The binder, an antibody Fv, covered a surface of Protein yippee-like, from Bilateria, made up of a largely polar loop, a leucine-bearing loop, neighbouring strands and a short helical stretch. The structures were predicted, and every effect on binding was judged from a modelled interface rather than measured.

Target sequence: DYSWDYGRAPPCLMTRSKTFQAYLPSCHRTYSCIHCRAHLANHDELISKSFQGSQGRAYLFNSVVNVGCGPAEERVLLTGLHAVADIYCENCKTTLGWKYEHAFESSQKYKEGKYIIELAHMIKDNGWD

Starting Fv: VH: QVQLVQSGAEVKKPGSSVKVSCKASGYTDDDFAISWVRQAPGQGLEYLGIIDPFIGPTNYNEKFKGRVTITADKSTSTAYMELSSLRSEDTAVYYCARLGYYDGFPEYAMDVWGQGTMVTVSS VL: DVVMTQSPLSLPVTLGQPASISCRSSQSLLTSRGIHGLYWFQQRPGQSPRRLIYKASNRASGVPDRFSGSGSGTDFTLKISRVEAEDVGVYYCMQSIQLPRTFGQGTKLEIK

A model of the two together, with the target as the first chain:
Amino acid sequence: DYSWDYGRAPPCLMTRSKTFQAYLPSCHRTYSCIHCRAHLANHDELISKSFQGSQGRAYLFNSVVNVGCGPAEERVLLTGLHAVADIYCENCKTTLGWKYEHAFESSQKYKEGKYIIELAHMIKDNGWD
Amino acid sequence: QVQLVQSGAEVKKPGSSVKVSCKASGYTDDDFAISWVRQAPGQGLEYLGIIDPFIGPTNYNEKFKGRVTITADKSTSTAYMELSSLRSEDTAVYYCARLGYYDGFPEYAMDVWGQGTMVTVSS
Amino acid sequence: DVVMTQSPLSLPVTLGQPASISCRSSQSLLTSRGIHGLYWFQQRPGQSPRRLIYKASNRASGVPDRFSGSGSGTDFTLKISRVEAEDVGVYYCMQSIQLPRTFGQGTKLEIK
Repeated sequence: DYSWDYGRAPPCLMTRSKTFQAYLPSCHRTYSCIHCRAHLANHDELISKSFQGSQGRAYLFNSVVNVGCGPAEERVLLTGLHAVADIYCENCKTTLGWKYEHAFESSQKYKEGKYIIELAHMIKDNGWD
Repeated sequence: QVQLVQSGAEVKKPGSSVKVSCKASGYTDDDFAISWVRQAPGQGLEYLGIIDPFIGPTNYNEKFKGRVTITADKSTSTAYMELSSLRSEDTAVYYCARLGYYDGFPEYAMDVWGQGTMVTVSS
Repeated sequence: DVVMTQSPLSLPVTLGQPASISCRSSQSLLTSRGIHGLYWFQQRPGQSPRRLIYKASNRASGVPDRFSGSGSGTDFTLKISRVEAEDVGVYYCMQSIQLPRTFGQGTKLEIK
């Protein structure tokens, strides 16, 4: 039940206006944009912590919210040729990482449609101890 | 910082299998990808494959596909390489090496290497 | 597979003199971002390999500045400006632009 359009329950008297951006449930361990605090990903969608980007360590997520994509370009990555698109926070436009559009090596196809967010661009938000 | 400690030397008979372990320790807070490389006596380095400890093996060198199995135990930060149907030409030092970092494009790191595990296959 | 060819395979050098090792790849190692997927490793006798140079020209942490890497496309060079006794060992180049990752044959540096 990933309703990317709902956010934290407001006080009982408030009508919550749906904003442009999706909200993740507050009871989940979430990652948010470090610059504007827009929700980016649920920790439960984390596939792997074993990636690195230009700014340091990066996480591979199955799905994300509030993320826009640039054009796909072919790049040779650690595991071979891929088509990837840079991604950015839709709220504040900061660069976040990249999305895998296509993997030419069959062993790497599990990454297609998945998102890399660099740790330097996100902060743990809700649901963490 | 990060250290990779491998299991000890092994002597094996042809046709058997060997399983080498590689334990990561140090100031890392998570498991990381491990590459495996071997070196026969007096020879150069040969890539075997890589594993992502979260999703399992992501690549094997086709030369060894069918005989090599790479696994990981995330709870112990340990990767394993198993080579089956051993032959005398599999006698080599087997190394693990970690993935470093890259800047959105490949920056292959292999920045930390294990100490090596000598595997001798003899009758 | 990308073939990596080193020359020379044996390199006797006088202490204090420069040394140069060539590495040629069967295809360009240049990425679309202008970065070369080319690495150099040093293996001292009886030791594990140690990374010297990453991305063709960047020295790894703890590597003396007498080591330098250069080149582009398919032709790369590792230079040691003044060879010291501790530099004895085998040097390998490696490409990381394509799977499987492949190494050169190695260049054995020894003091003559």

Numbering runs sequentially along each chain, not by an antibody scheme. Binder residues are marked heavy or light.

## Trial 1: heavy P106

Changing P to I at heavy position 106 was predicted to weaken binding, so the start remained the running best. This CDR-H3 proline only grazed target L78, and the variant could not be placed reliably. So slight a contact does not explain the loss, though proline may have helped shape the loop.

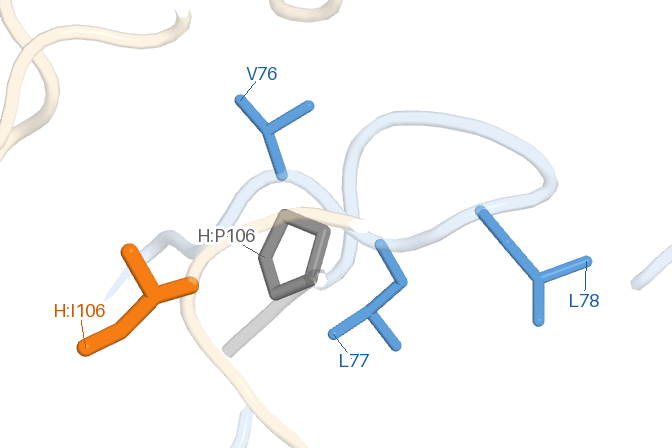
Heavy P to I at position 106 near target V76, L77 and L78, with the old side chain gray, the new one orange and target residues blue. The close-ups each come from a single predicted structure, whose polar contacts are dashed; the discussion ignores those that don't recur across predictions.

## Trial 2: heavy A33

With A to P at heavy position 33, the Fv was predicted to bind far more tightly and became the running best. In CDR-H1, alanine had hardly reached target S50, whereas proline rested against it. Elsewhere, heavy N59 gained a hydrogen bond to target S107, heavy Y102 paired backbones with target Q52, and heavy D103 settled against target L77. The rigid ring may have filled a gap and helped seat the neighbouring loops.

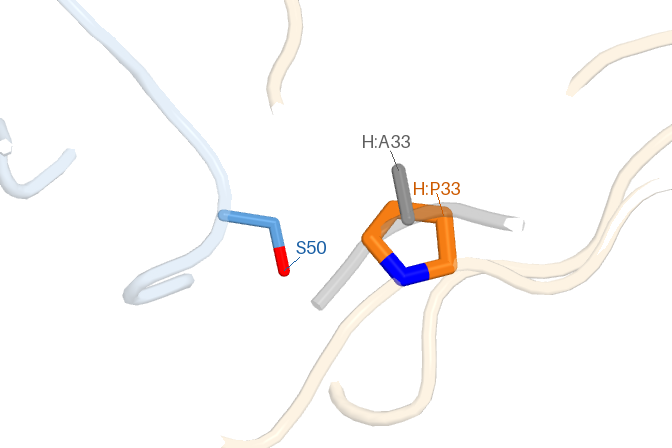
Heavy A to P at position 33, beside target S50.

## Trial 3: heavy D30

The mutation D to G at heavy position 30 gave much weaker predicted binding and was dropped. In the running best, this CDR-H1 aspartate formed a salt bridge with target R57. The variant had no dependable pose, but glycine lacks the charge for that pairing and may also have loosened the loop.

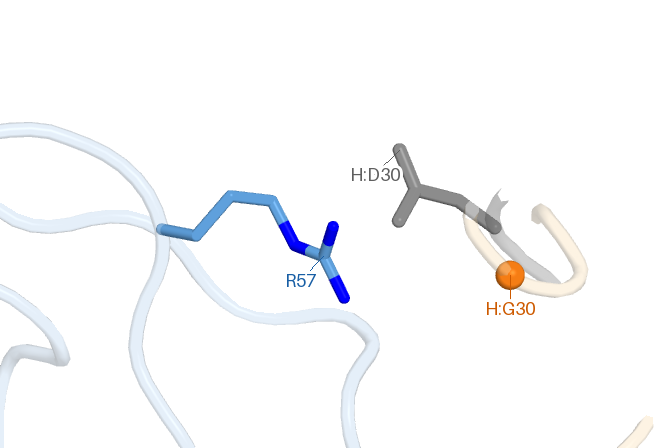
Heavy D to G at position 30 near target R57, with the variant laid onto the earlier design's pose.

## Trial 4: heavy I55

An Fv carrying I to F at heavy position 55 was predicted to bind far more weakly and was set aside. The CDR-H2 isoleucine had nestled against target I47, S48 and Y110. The variant's placement was uncertain, but a broad aromatic ring was plausibly too large for that space.

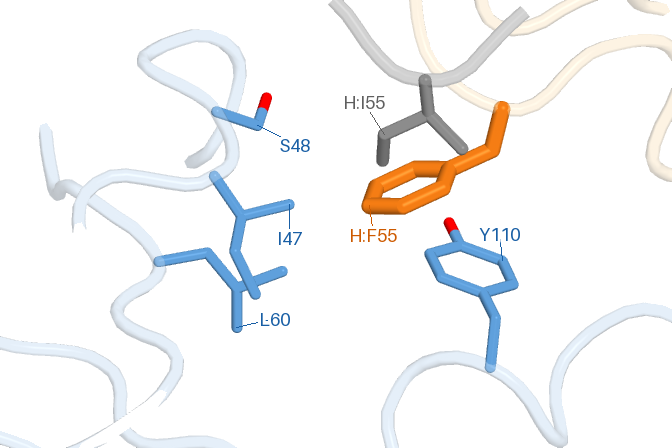
Heavy I to F at position 55, among target I47, S48, L60 and Y110.

## Trial 5: heavy E107

Predicted binding fell sharply with E to N at heavy position 107, leaving the running best unchanged. The CDR-H3 glutamate had only brushed target Q52, and no trustworthy pose emerged with asparagine. The contacts leave this large effect unexplained.

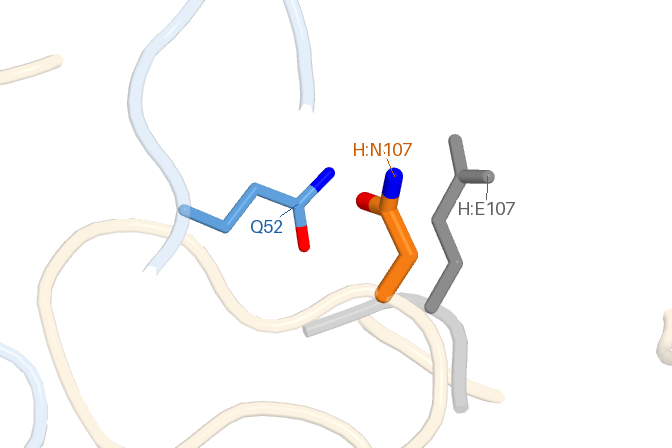
Heavy E to N at position 107, near target Q52.

## Trial 6: light R101

After R to W at light position 101, the Fv was predicted to bind more tightly, and the mutation was carried forward. The CDR-L3 arginine had scarcely met target L78, while tryptophan lay against it and hydrogen-bonded to its backbone. An indole offers both a nonpolar face and a hydrogen-bond donor, which probably suited this leucine better than a charged group. Heavy Y108 also gained contact with target Q52, although heavy D103, F105 and P106 gave up contacts.

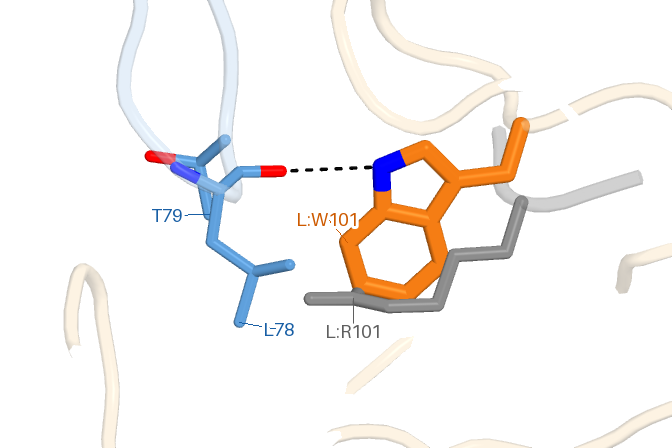
Light R to W at position 101, beside target L78 and T79.

## Trial 7: light I97

Changing I to F at light position 97 tightened predicted binding and gave a new running best. Both side chains leaned on target V76 from CDR-L3, and the ring may have covered it better. Heavy Y102 gained a hydrogen bond to target Q108 while losing its backbone pairing with target Q52. Heavy D103 regained its packing against target T79, and heavy F105 its backbone hydrogen bond to target Q52, so the benefit may have been partly indirect.

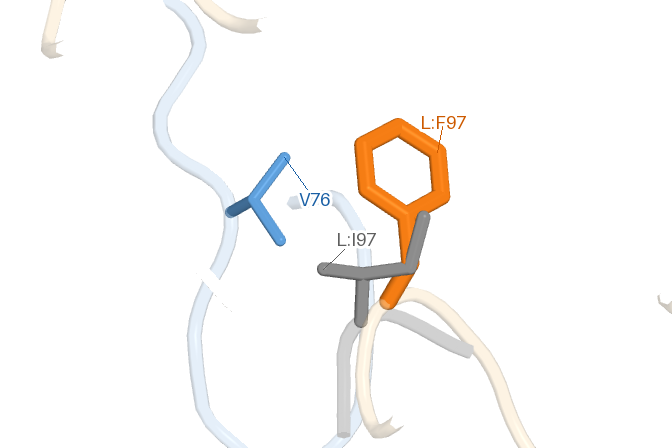
Light I to F at position 97, beside target V76.

## Trial 8: heavy G104

With G to F at heavy position 104, the Fv was predicted to bind much more weakly and was not kept. Glycine had lightly touched target Q52 and L78, whereas phenylalanine pressed against target G53 and S54. Heavy L99 and D103 lost their packing against target L78 and T79, respectively, and heavy F105 lost its bond to target Q52. The added bulk probably disturbed the fit of CDR-H3.

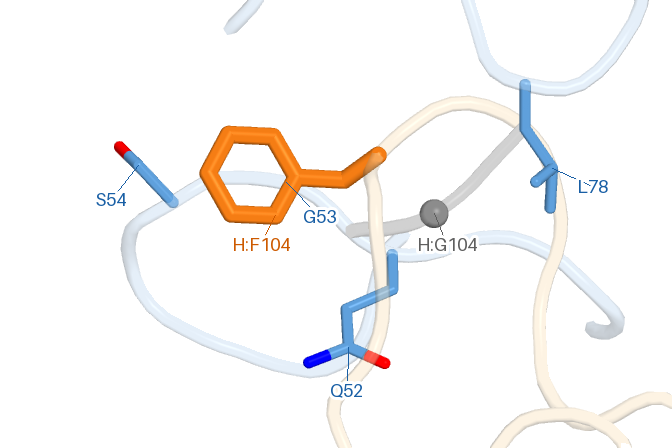
Heavy G to F at position 104, with target Q52, G53, S54 and L78.

## Trial 9: heavy F105

The mutation F to N at heavy position 105 weakened predicted binding, so phenylalanine stayed. Its ring had spread from CDR-H3 across target Q52, G53 and S54. Asparagine kept the backbone hydrogen bond to target Q52 but not the packing, and heavy Y108 also lost contact with that glutamine. Even this polar loop seemed to benefit from a broad covering surface.

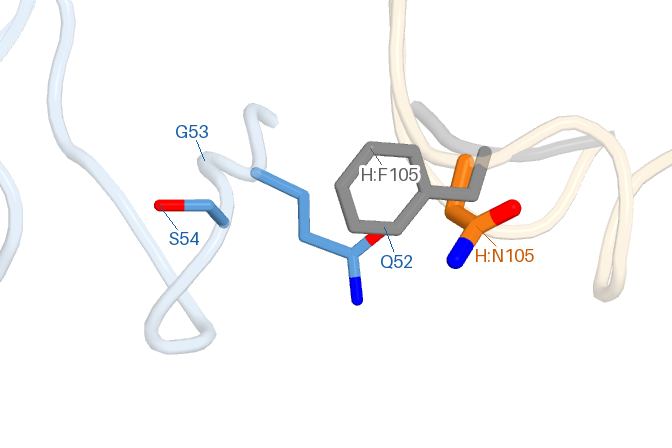
Heavy F to N at position 105, with target Q52, G53 and S54.

## Trial 10: heavy Y102

For Y to W at heavy position 102, the prediction was far weaker binding, and the running best stood. Both CDR-H3 residues sat against target S50, F51 and T79 and paired backbones with target S50. Tryptophan added a backbone bond with target Q52 but lacked tyrosine's hydrogen bond to target Q108. Heavy D52 also lost its bond to target S50, and heavy D103 its packing against target T79, suggesting that the larger ring crowded the site.

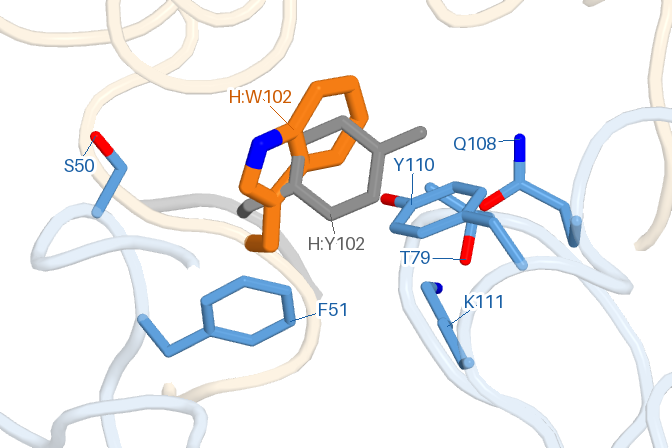
Heavy Y to W at position 102, among target S50, F51, T79, Q108, Y110 and K111.

## Trial 11: heavy Y102

An Fv with Y to F at heavy position 102 was predicted to bind more weakly and was discarded. Phenylalanine preserved the ring contacts and added a backbone bond with target Q52, but had no hydroxyl to offer target Q108. Heavy F54, D103 and F105 lost contacts, while heavy D30 gained a salt bridge with target K49. Together, the two replacements suggest that tyrosine's hydroxyl and size both mattered.

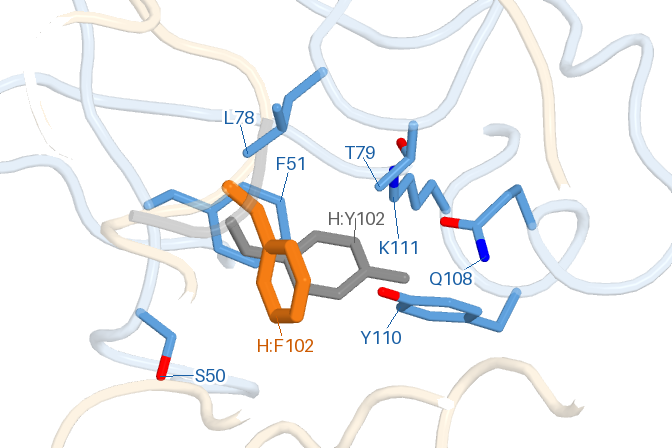
Heavy Y to F at position 102, among target S50, F51, L78, T79, Q108, Y110 and K111.

## Trial 12: heavy D31

Changing D to Q at heavy position 31 lowered predicted affinity, and aspartate was retained. From CDR-H1 it had skimmed target S50 and R57, while glutamine skimmed only the serine. Heavy Y102 lost its bond to target Q108, and heavy D103 lost contacts with target T79. A negative charge near target R57 may have helped even without a salt bridge.

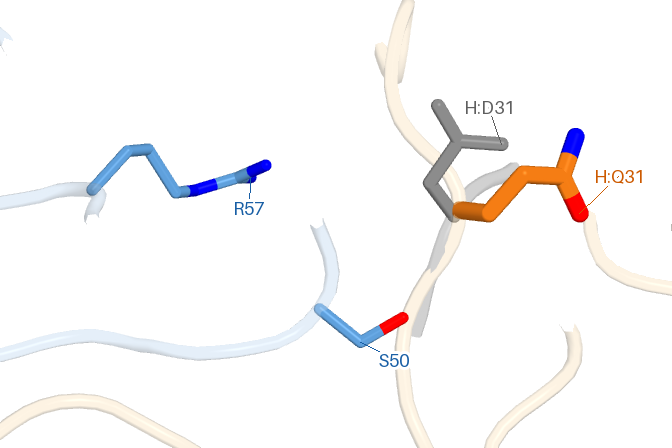
Heavy D to Q at position 31, near target S50 and R57.

## Trial 13: heavy F105

With F to Q at heavy position 105, the Fv was expected to bind more weakly and went no further. Glutamine made only glancing contact with target Q52, G53 and S54, where the ring had lain, and the backbone hydrogen bond disappeared. Heavy D103 also lost its packing against target T79. As with asparagine, an amide seemed a poor substitute for the aromatic face.

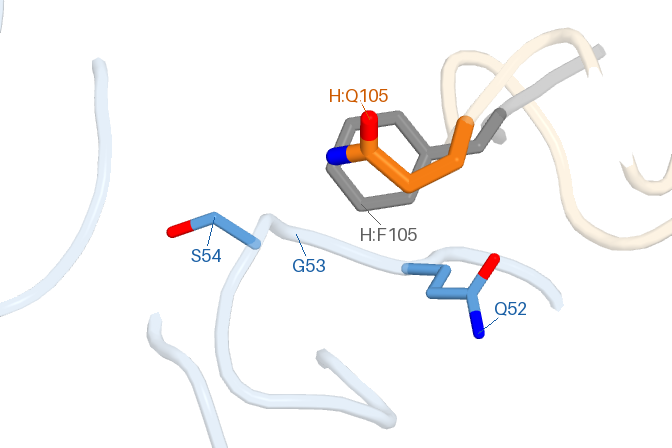
Heavy F to Q at position 105, with target Q52, G53 and S54.

## Trial 14: light S96

The mutation S to D at light position 96 was predicted to weaken binding greatly and was not adopted. The CDR-L3 serine had sat at the fringe of target L77, L78 and G80, whereas aspartate pressed against target L78. Heavy F54, Y102 and D103 lost contacts with target S50, Q108 and T79, respectively. Burying a charge beside leucine was probably costly.

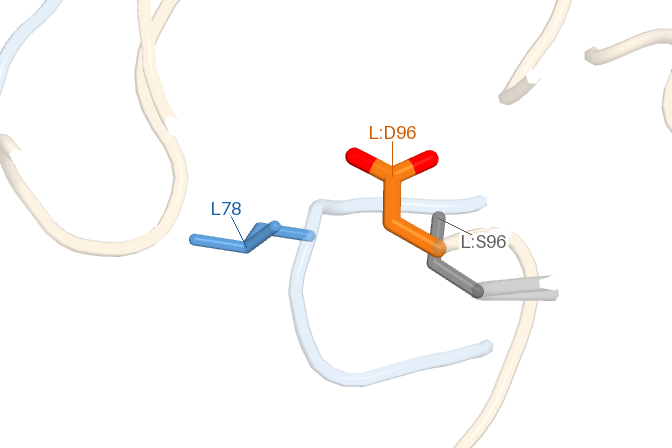
Light S to D at position 96, beside target L78.

## The resulting design

The best design overall combined A to P at heavy position 33, R to W at light position 101 and I to F at light position 97. It was predicted to bind far more tightly than the start, with a confidently modelled interface.

Final Fv: VH: QVQLVQSGAEVKKPGSSVKVSCKASGYTDDDFPISWVRQAPGQGLEYLGIIDPFIGPTNYNEKFKGRVTITADKSTSTAYMELSSLRSEDTAVYYCARLGYYDGFPEYAMDVWGQGTMVTVSS VL: DVVMTQSPLSLPVTLGQPASISCRSSQSLLTSRGIHGLYWFQQRPGQSPRRLIYKASNRASGVPDRFSGSGSGTDFTLKISRVEAEDVGVYYCMQSFQLPWTFGQGTKLEIK

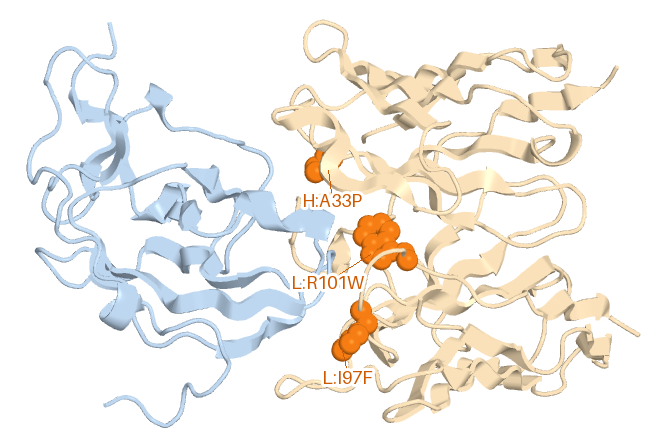
The final complex, with the target pale blue, the binder pale orange and side chains that differ from the start as orange spheres.

## What the predictions favored

Along the target's polar loop, the predictions favored proline at heavy 33, hydrogen bonds from heavy D52, and aromatic rings at heavy 54, 101 and 105. Heavy Y102 linked both target loops to Q108 in the target's helix, while heavy D103 hydrogen-bonded to target T79 and Y100 and formed a salt bridge with target K111. Target V76 and L78 were best served by aromatic partners, light F97 and W101.

The predictions also favored keeping aspartates at heavy 30 and 31 near target R57, along with heavy I55, P106 and E107. They argued against extra bulk at heavy 55, 102 or 104, removing the hydroxyl at heavy 102, amides at heavy 105, and a negative charge at light 96 beside target L78.